Which side chains suit a helical minibinder against 8-oxo-dGTP diphosphatase?

Start with the tryptophan that sits next to last in the target chain. It is a broad aromatic side chain on a loop, in a site that also holds several acidic residues and a few greasy ones from the target's strands. The target is 8-oxo-dGTP diphosphatase from the Terrabacteria group, and the binder is a 64-residue minibinder built from three helices. Structures and outcomes alike are computed here, not measured, so whether any of these designs really binds is unknown.

Target sequence: MKHVEVVCAVIRNDKNEIFCCKRGPGRALEGYWEFPGGKVEANETHEETIVREIKEELNTIIEPIRYVGVSNHEYTDLNKPFSITMYAYECKLIQGELELTEHTEKIWVKVEDLKKIDFAAADLPIVGMIKKDKNYKLCWKNEYRELKWD
Starting design: MTEEETKELFRRILYAIVALYRRGMTKAADSYYAQYMDHRKRVKNGAPADGLPAFLAEIRRALQ

This is the structural model for those sequences.
């Protein structure tokens, strides 16, 4: 079974809403929602991958500020089965308007409403971690930064 | 230059570019980001990485 290592961005606004994207045609799990991100390339750190993928997918600069957690999942019921390890990072919006380049839809979702969203299965554990996160107010106020990449 | 040193320089370069964006220096940051991506492509294709320290220093001067 093919295995992929990906990172995803948890982007939060000042209303404590989470940015989510809908997977477009020609992708596995078309029509399911996800946190934006992508595959880690050779010789990239996770932080570098996130910045690159979000600039490509959303024409936007974000800064990863905190590790959220990891999800492991196997998609066995697909035409081409694969397994995924997904690392999630809280990110601060620096510049840009989150313009879609690949995804078909975008939404801001209140944390309490995330369970109403039809997420891809690999993204569901990240939803749980977001809901249990006691430090989100510090991250929102830019007072909490676990990652230092300088 | 080692592979580890090259990775660290790219990480620091990208962080410096993000800092330019943070300061609202978007046109300069866009230009440096394009150069950063070109440097990564060339190094991936076997070019030497010995220009990266000078590139990082240039970006850091723009931040002053």
């Amino acid at each position: 079974m093919k295995h992929v290592e990906v990172v995803c961005a948890v982007i939060r606004n000042d209303k404590n809403e989470i940015f989510c994207c809908k997977r477009g045609p020609g992708r596995a799990l078309e029509g399911y929602w996800e946190f934006p991100g992508g595959k880690v390339e050779a010789n990239e750190t996770h932080e570098e991958t996130i910045v690159r993928e979000i600039k490509e997918e959303l024409n936007t600069i974000i800064e990863p500020i905190r590790y959220v957690g990891v999800s492991n999942h196997e998609y066995t019921d697909l035409n081409k089965p694969f397994s995924i390890t997904m690392y999630a990072y809280e990110c601060k919006l620096i510049q840009g308007e989150l313009e879609l380049t690949e995804h078909t839809e975008k939404i801001w979702v209140k944390v309490e409403d995330l369970k109403k969203i039809d997420f891809a299965a690999a993204d569901l554990p990240i939803v749980g971690m977001i809901k249990k996160d006691k430090n989100y107010k510090l991250c929102w106020k830019n007072e909490y930064r676990e990652l230092k990449w300088d | 230059m080692t592979e580890e040193e090259t990775k660290e320089l790219f990480r620091r370069i990208l962080y410096a570019i993000v800092a330019l964006y943070r300061r609202g220096m978007t046109k300069a940051a866009d230009s440096y980001y394009a150069q950063y991506m070109d440097h990564r492509k060339r190094v991936k294709n076997g070019a030497p990485a010995d220009g990266l320290p000078a590139f990082l220093a240039e970006i850091r001067r723009a931040l002053q």

In the starting model, helix 1 of the binder supplies most of the contacts, reaching target residues from Asn43 to Trp149. Helix 2 adds Tyr33, Met37 and Arg40. Each mutant below is built on the incumbent, and replaces it only if it comes out ahead in the prediction. Try guessing each outcome from the edits and the old contacts.

The first mutant carries Y15F and Y33F. On binder helix 1, Tyr15 lies against target Trp149 and Asp150; on helix 2, Tyr33 lies against target Lys55. The predicted effect is neutral, and the incumbent stays. Phe15 keeps Trp149 but lets go of Asp150, while Phe33 keeps Lys55 and adds target Ile61. The two hydroxyls probably contribute little, since most of each side chain's nonpolar surface survives.

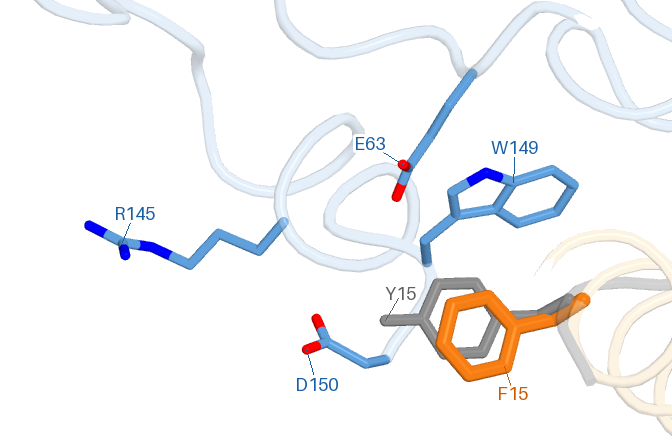
Close-up of Y15F, with the old side chain gray, the new one orange and target residues Glu63, Arg145, Trp149 and Asp150 blue. Here and below, any dashes link polar atoms that lie close in one sampled model; the text follows the consensus of the predictions, so the two can differ.

Next come K7R, M37R and A62L. Binder Lys7 touches target Asn43, Met37 on helix 2 lies against target Arg52, and Ala62 on helix 3 has no lasting contact. This mutant comes out ahead in the prediction and becomes the incumbent. Arg7 now touches target Thr45, and Arg37 forms a salt bridge with target Glu44 despite sitting near the like-charged Arg52. Leu62 still touches nothing. Binder Tyr36 gains a hydrogen bond to target Glu48, while Arg11 loses its hydrogen bonds to Glu48 and Trp149. Positive charge near Glu44 plausibly helps, but the three edits arrive together and none can take the credit.

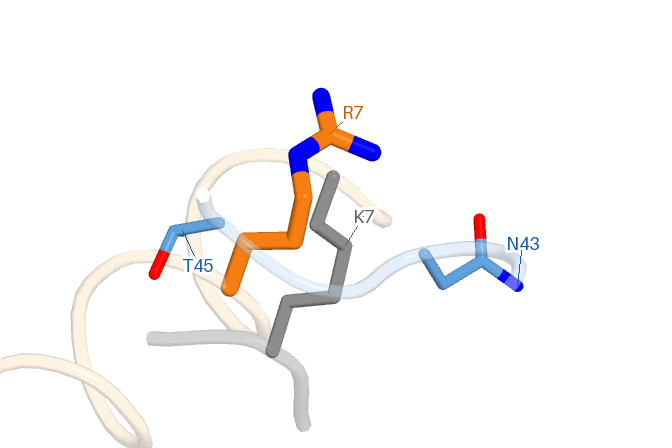
Close-up of K7R, with target residues Asn43 and Thr45.

The next mutant combines R22G, Y33F and Y36D. Binder Arg22 forms a salt bridge with target Glu63, Tyr33 touches Lys55, and Tyr36 both touches and hydrogen-bonds target Glu48. The predicted effect is strongly negative, so the incumbent stays. The model no longer settles on a reliable arrangement, which leaves no new contacts to read. An aspartate facing Glu48 would bring two negative charges together, a likely part of the problem, though the edits are not separated.

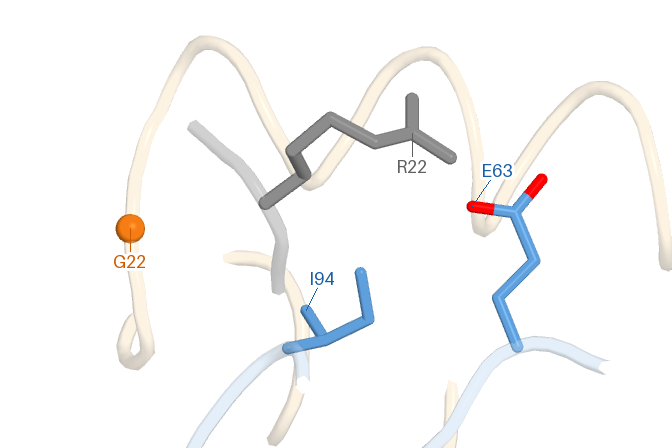
Close-up of R22G, the variant laid onto the earlier design's pose, with target residues Glu63 and Ile94.

Now R12K, Y15L and R40K. Binder Arg12 has no lasting contact, Tyr15 lies against target Trp149, and Arg40 on helix 2 uses its side chain to hydrogen-bond the backbone of target Asn43 while pairing with Glu48. The mutant is predicted to bind more weakly, and the incumbent is kept. Lys40 holds both of those interactions, Lys12 touches nothing, and Leu15 loses Trp149. That lost contact may matter, but the contacts alone do not show which edit is responsible.

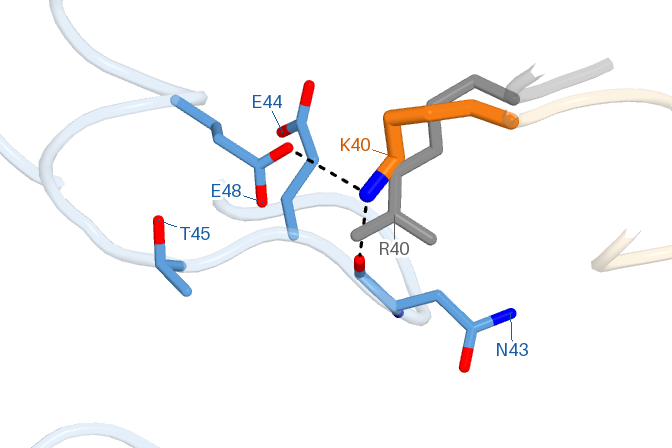
Close-up of R40K, with target residues Asn43, Glu44, Thr45 and Glu48.

R40A and R60I follow. Arg40 has the same two interactions as before, with target Asn43 and Glu48; Arg60, on binder helix 3, has none that lasts. This pair falls behind in the prediction and is not carried forward. The whole binder shifts. Ala40 touches nothing, Ile60 reaches target Tyr144, and Arg37 loses its salt bridge with Glu44. Alanine has no charge to offer Glu48, which probably counts against it, although R60I may share the blame.

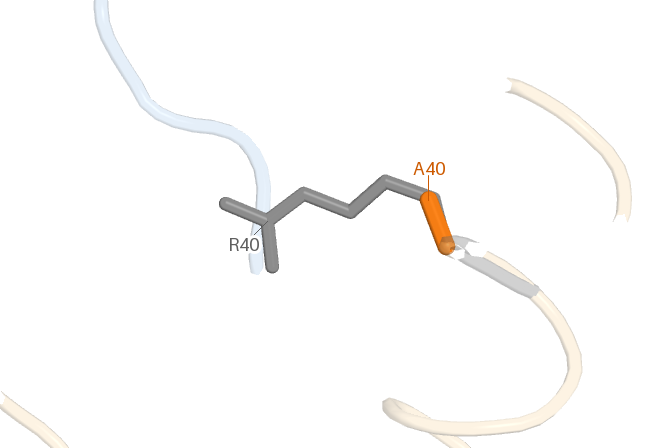
Close-up of R40A, the old binder laid onto the new pose, with no target residue close enough to be drawn.

The next edits are L14Y and Y21N, both on binder helix 1. Leu14 lies against target Glu48 and Val51, and Tyr21 against target Ile61. Together they are predicted to be very harmful, and the incumbent survives. No dependable arrangement emerges, so the new contacts are unknown. Both edits place a more polar side chain beside a nonpolar target residue, which is a reasonable suspect, but the pair cannot be split.

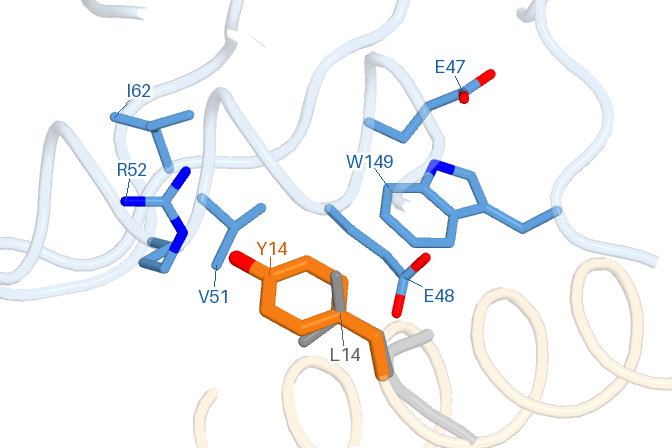
Close-up of L14Y, the variant laid onto the earlier design's pose, with target residues Glu47, Glu48, Val51, Arg52, Ile62 and Trp149.

Then R11E, R22K and Y36A. Binder Arg11 touches target Thr45 and forms a salt bridge with Glu47; Arg22 pairs with Glu63; Tyr36 hydrogen-bonds Glu48. The mutant is predicted to bind much more weakly, leaving the incumbent in place. Again the modelled complex is too uncertain to yield contacts. R11E puts a negative charge where a positive one met Glu47, so repulsion is a likely contributor, with the other two edits still in play.

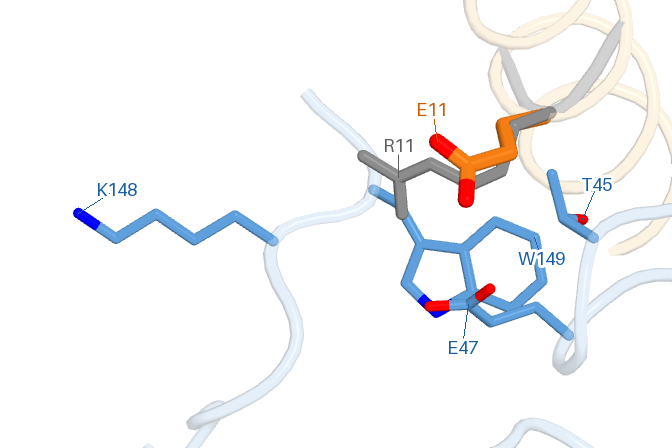
Close-up of R11E, the variant laid onto the earlier design's pose, with target residues Thr45, Glu47, Lys148 and Trp149.

Y15L returns, this time with L63E. Tyr15 lies against target Trp149, and Leu63, near the end of binder helix 3, has no lasting contact. This mutant is predicted to bind more tightly than the incumbent and takes its place. Leu15 now lies against target Pro64, Glu63 of the binder still touches nothing, and binder Val18 gains target Val51. A nonpolar leucine suits a proline, which may be why the swap is accepted, but L63E is not ruled out as a contributor.

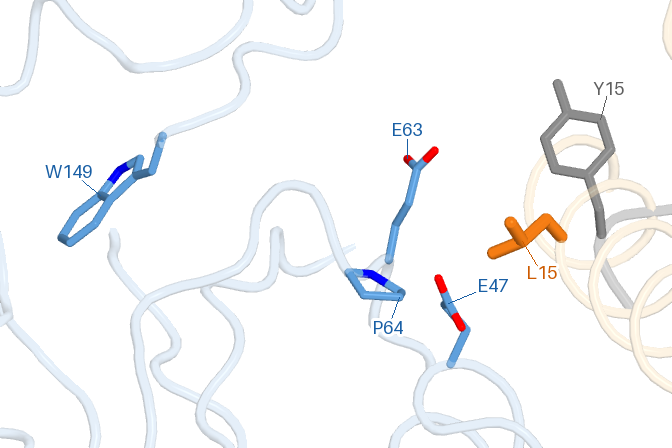
Close-up of Y15L, with target residues Glu47, Glu63, Pro64 and Trp149.

L14V and E63L come next, the second restoring the starting leucine. Binder Leu14 lies against target Glu48 and Val51; binder Glu63 touches nothing lasting. The predicted effect is positive, and this mutant becomes the incumbent. Val14 keeps both neighbors and adds target Glu47, while Leu63 remains without a contact. Valine is smaller than leucine but just as nonpolar, so it plausibly still suits Val51. The pair is not separated.

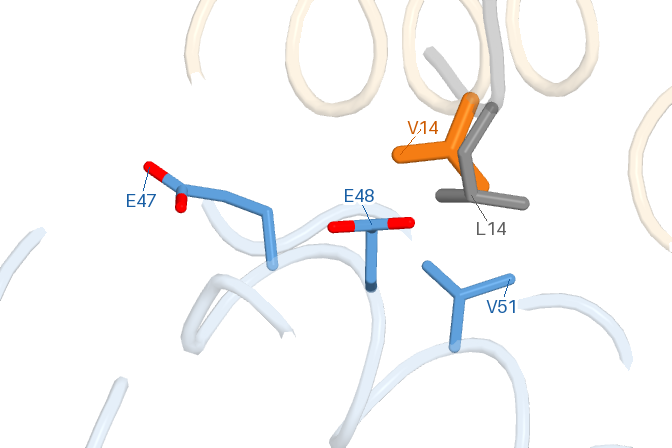
Close-up of L14V, with target residues Glu47, Glu48 and Val51.

The following mutant has E3D, R22V and R37S. Binder Glu3 only grazes target Asn43, Arg22 pairs with Glu63 and lies against Ile94, and Arg37 pairs with Glu44 while sitting close to Arg52. In the prediction it draws level with the incumbent, which stays. Val22 keeps Ile94, whereas Asp3 and Ser37 touch nothing lasting. Two salt bridges disappear without a visible penalty, so they probably add little on balance.

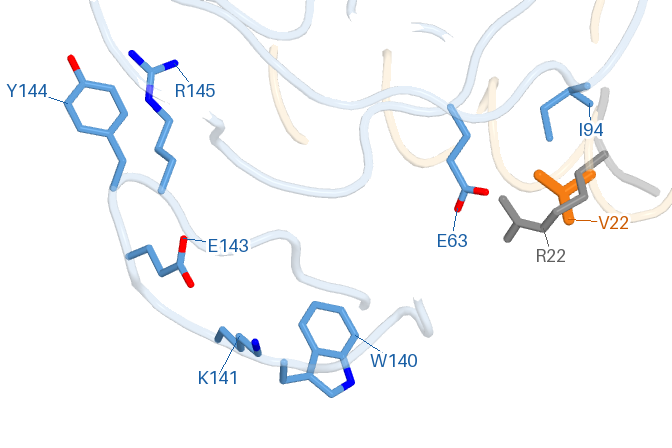
Close-up of R22V, with target residues Glu63, Ile94, Trp140, Lys141, Glu143, Tyr144 and Arg145.

F10Y and R11H sit side by side on binder helix 1. Phe10 lies against target Glu48, and Arg11 touches Thr45 and pairs with Glu47. This mutant comes out far behind in the prediction, so the incumbent holds. Tyr10 makes only a fleeting contact with Glu48. His11 still touches Thr45 and Glu47 without the salt bridge, and binder Arg7 loses its hydrogen bonds to the backbone of target Asn43 and Glu44. Histidine is usually less positively charged than arginine, a plausible weakness beside Glu47, but F10Y may matter too.

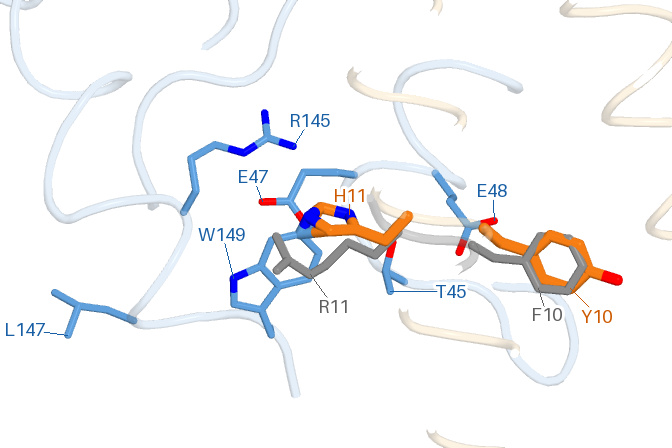
Close-up of R11H and F10Y, with target residues Thr45, Glu47, Glu48, Arg145, Leu147 and Trp149.

The next set is R11K, R22N and R60Y. Arg11 pairs with target Glu47, Arg22 pairs with Glu63 and touches Ile94, and Arg60 makes slight contact with Trp149. The edits are predicted to be harmless as a group, and the incumbent stays. Lys11 still touches Glu47, Asn22 still touches Ile94, and Tyr60 has no lasting contact. Lysine preserves the positive charge beside Glu47, which probably explains why position 11 accepts it.

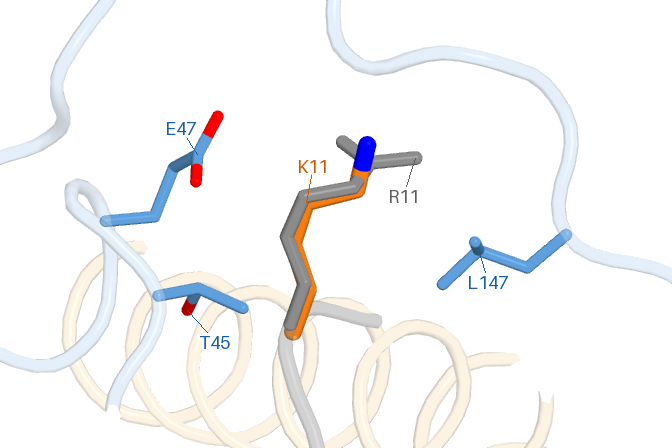
Close-up of R11K, with target residues Thr45, Glu47 and Leu147.

R7Y and Y21Q are tried together. The side chain of binder Arg7 hydrogen-bonds the backbone of target Asn43 and Glu44 and touches Thr45, while Tyr21 lies against Ile61 and Gln95. The predicted effect is strongly negative, and nothing is carried forward. With no trustworthy arrangement, the new contacts cannot be described. R7Y removes a positive charge near Glu44 and may be costly for that reason, but Y21Q could be equally to blame.

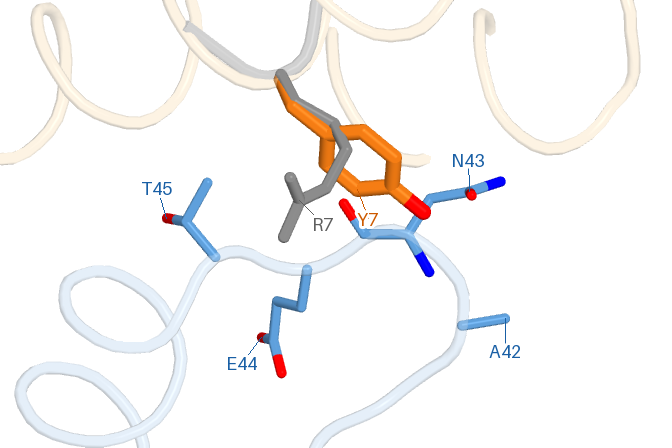
Close-up of R7Y, the variant laid onto the earlier design's pose, with target residues Ala42, Asn43, Glu44 and Thr45.

Now R11L, R22E and L63V. Arg11 pairs with target Glu47, Arg22 with Glu63, and Leu63 of the binder touches nothing lasting. The mutant is predicted to bind far more weakly, and the incumbent remains. Once more the model gives no interface firm enough to read. Leucine cannot answer the charge of Glu47, a likely handicap, though three edits changed at once.

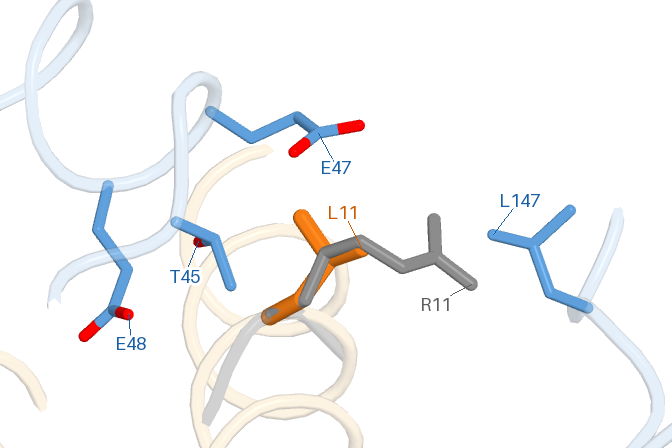
Close-up of R11L, the variant laid onto the earlier design's pose, with target residues Thr45, Glu47, Glu48 and Leu147.

Y36D comes back, paired with R60Q. Tyr36 touches and hydrogen-bonds target Glu48; Arg60 only brushes Trp149. The prediction puts this mutant well behind, so it is dropped. Here the contacts can be read: Asp36 sits close to Glu48 with the same negative charge, and Gln60 touches nothing lasting. Repulsion at Glu48 is the likeliest reason, with R60Q not formally excluded.

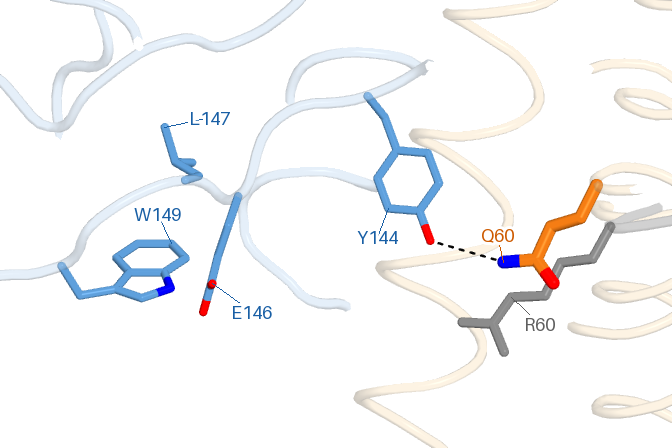
Close-up of R60Q, with target residues Tyr144, Glu146, Leu147 and Trp149.

R7K and R12Q are next. Arg7 hydrogen-bonds the backbone of target Asn43 and Glu44, and Arg12 now does the same to the backbone of Trp149 while also touching that residue. The predicted effect is close to nil, and the incumbent stays. Lys7 keeps its contacts with Asn43 and Thr45 but not the hydrogen bonds; Gln12 has no lasting contact. The positive charge retained at position 7 may be what makes that edit tolerable.

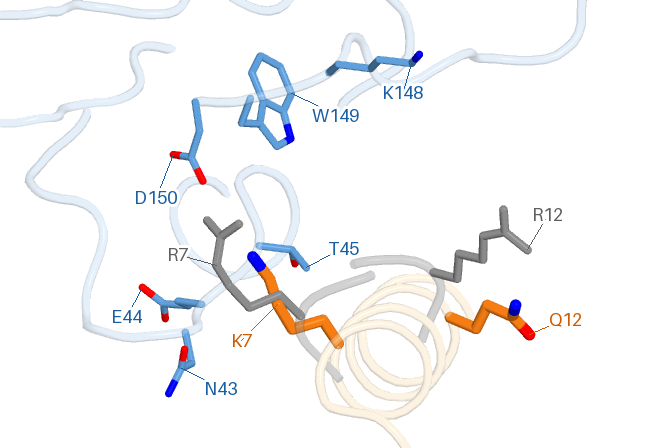
Close-up of R7K and R12Q, with target residues Asn43, Glu44, Thr45, Lys148, Trp149 and Asp150.

The next mutant carries L15Y, R22E and Y36S. Leu15 lies against target Glu47 and Pro64, Arg22 pairs with Glu63 and touches Ile94, and Tyr36 hydrogen-bonds Glu48. It matches the incumbent in the prediction, without displacing it. Tyr15 touches Glu47, Glu63, Pro64, Trp140 and Tyr144, and its side chain hydrogen-bonds the backbone of Pro64. Binder Glu22 sits near the like-charged Glu63 but pairs with target Lys92. Ser36 touches nothing lasting. The larger tyrosine's extra contacts may offset what the other positions lose.

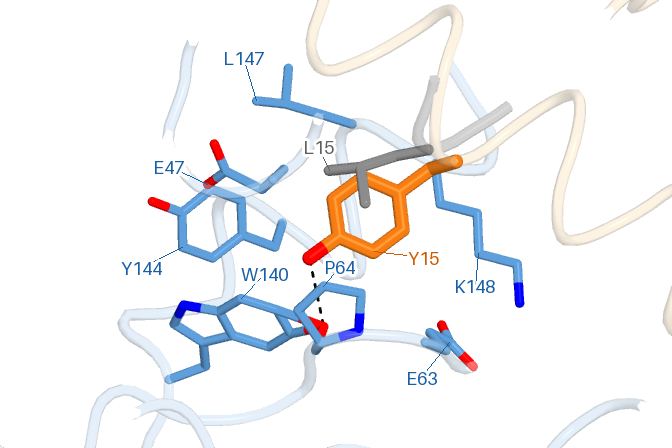
Close-up of L15Y, with target residues Glu47, Glu63, Pro64, Trp140, Tyr144, Leu147 and Lys148.

R22D and R60A follow. Arg22 has its salt bridge with target Glu63 and its contact with Ile94; Arg60 just meets Trp149. This mutant is predicted to bind much more weakly, so the incumbent is retained. No reliable arrangement is available. Asp22 would face Glu63 with like charge, but glutamate was tolerated there in the previous mutant, so charge alone is not a sufficient explanation.

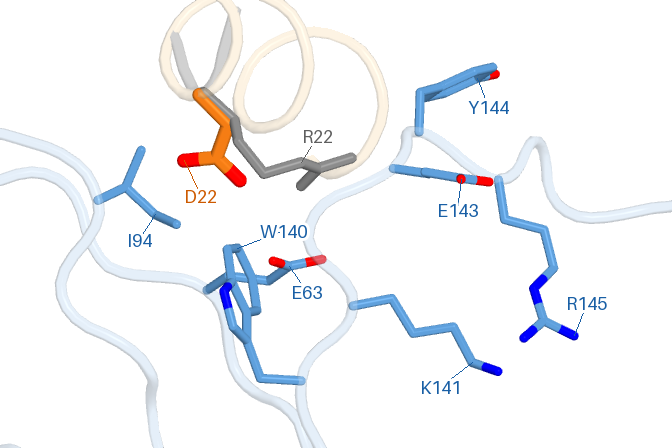
Close-up of R22D, the variant laid onto the earlier design's pose, with target residues Glu63, Ile94, Trp140, Lys141, Glu143, Tyr144 and Arg145.

E3Q and R60Y make up another mutant. Binder Glu3 grazes target Asn43, and Arg60 has its slight contact with Trp149. Its predicted effect is indistinguishable from none, and the incumbent stays. Gln3 gains a hydrogen bond to Asn43, while Tyr60 has no lasting contact. Both old contacts were slight, so there was probably little to lose.

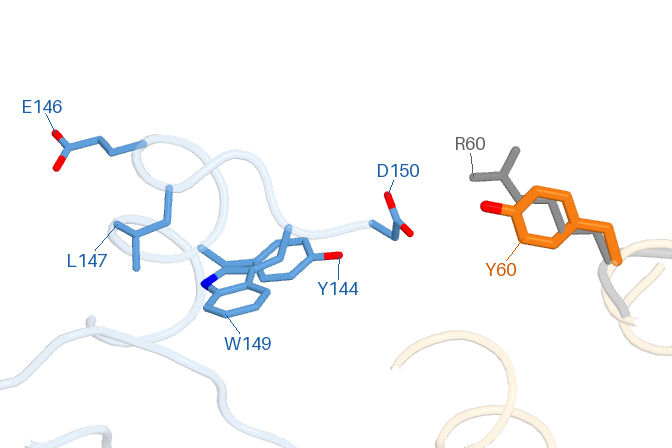
Close-up of R60Y, with target residues Tyr144, Glu146, Leu147, Trp149 and Asp150.

That leaves the mutant with L14V as the best of the series. Relative to the starting design it carries K7R, L14V, Y15L, M37R and A62L, and it is predicted to bind far more tightly.

Best design: MTEEETRELFRRIVLAIVALYRRGMTKAADSYYAQYRDHRKRVKNGAPADGLPAFLAEIRRLLQ

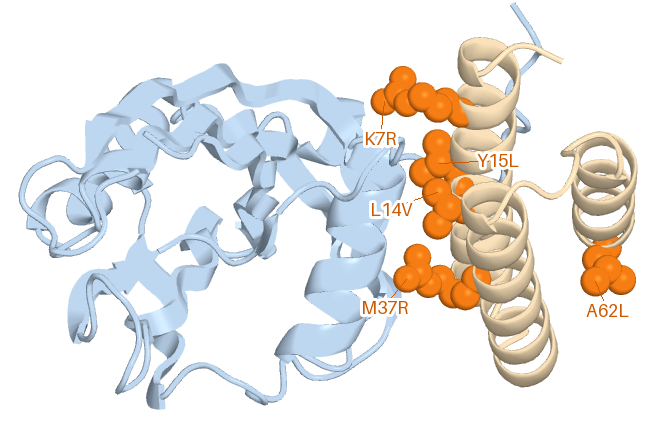
The whole final complex, target pale blue and binder pale orange, with the side chains that differ from the start as orange spheres.

What does this target want from a binder? The predictions favor a helix 1 that carries positive charge at its acidic end and nonpolar surface further along. Position 7 favors arginine or lysine, near target Asn43, Glu44 and Thr45. Position 11 favors the same two beside Glu47; glutamate, leucine and histidine there all appear in mutants that fall far behind, though never alone. Position 14 favors a compact nonpolar side chain against Val51, with valine in the best design. Position 15 accepts leucine or tyrosine near Pro64. Tyrosine at 21, against Ile61 and Gln95, looks worth keeping, since both mutants that replace it with a polar amide do badly, again with a partner edit.

On helix 2, the clearest warning is against aspartate at position 36, facing Glu48. Tyrosine is the safe choice, yet serine is tolerated in one combination, so its hydrogen bond is not strictly required. Arginine at 40 is also best kept for Glu48 and Asn43, with the caveat that neither replacement was tested alone. Arginine at 37 can pair with Glu44 but seems optional.

Position 22 is more forgiving than its salt bridge with Glu63 suggests: valine, asparagine and, in one setting, glutamate hold level, while glycine and aspartate appear only in poor combinations. Positions 3 and 60 carry little of the interface. Above all, the predictions favor avoiding new negative charge beside Glu47 and Glu48, and polar replacements beside Val51 and Ile61.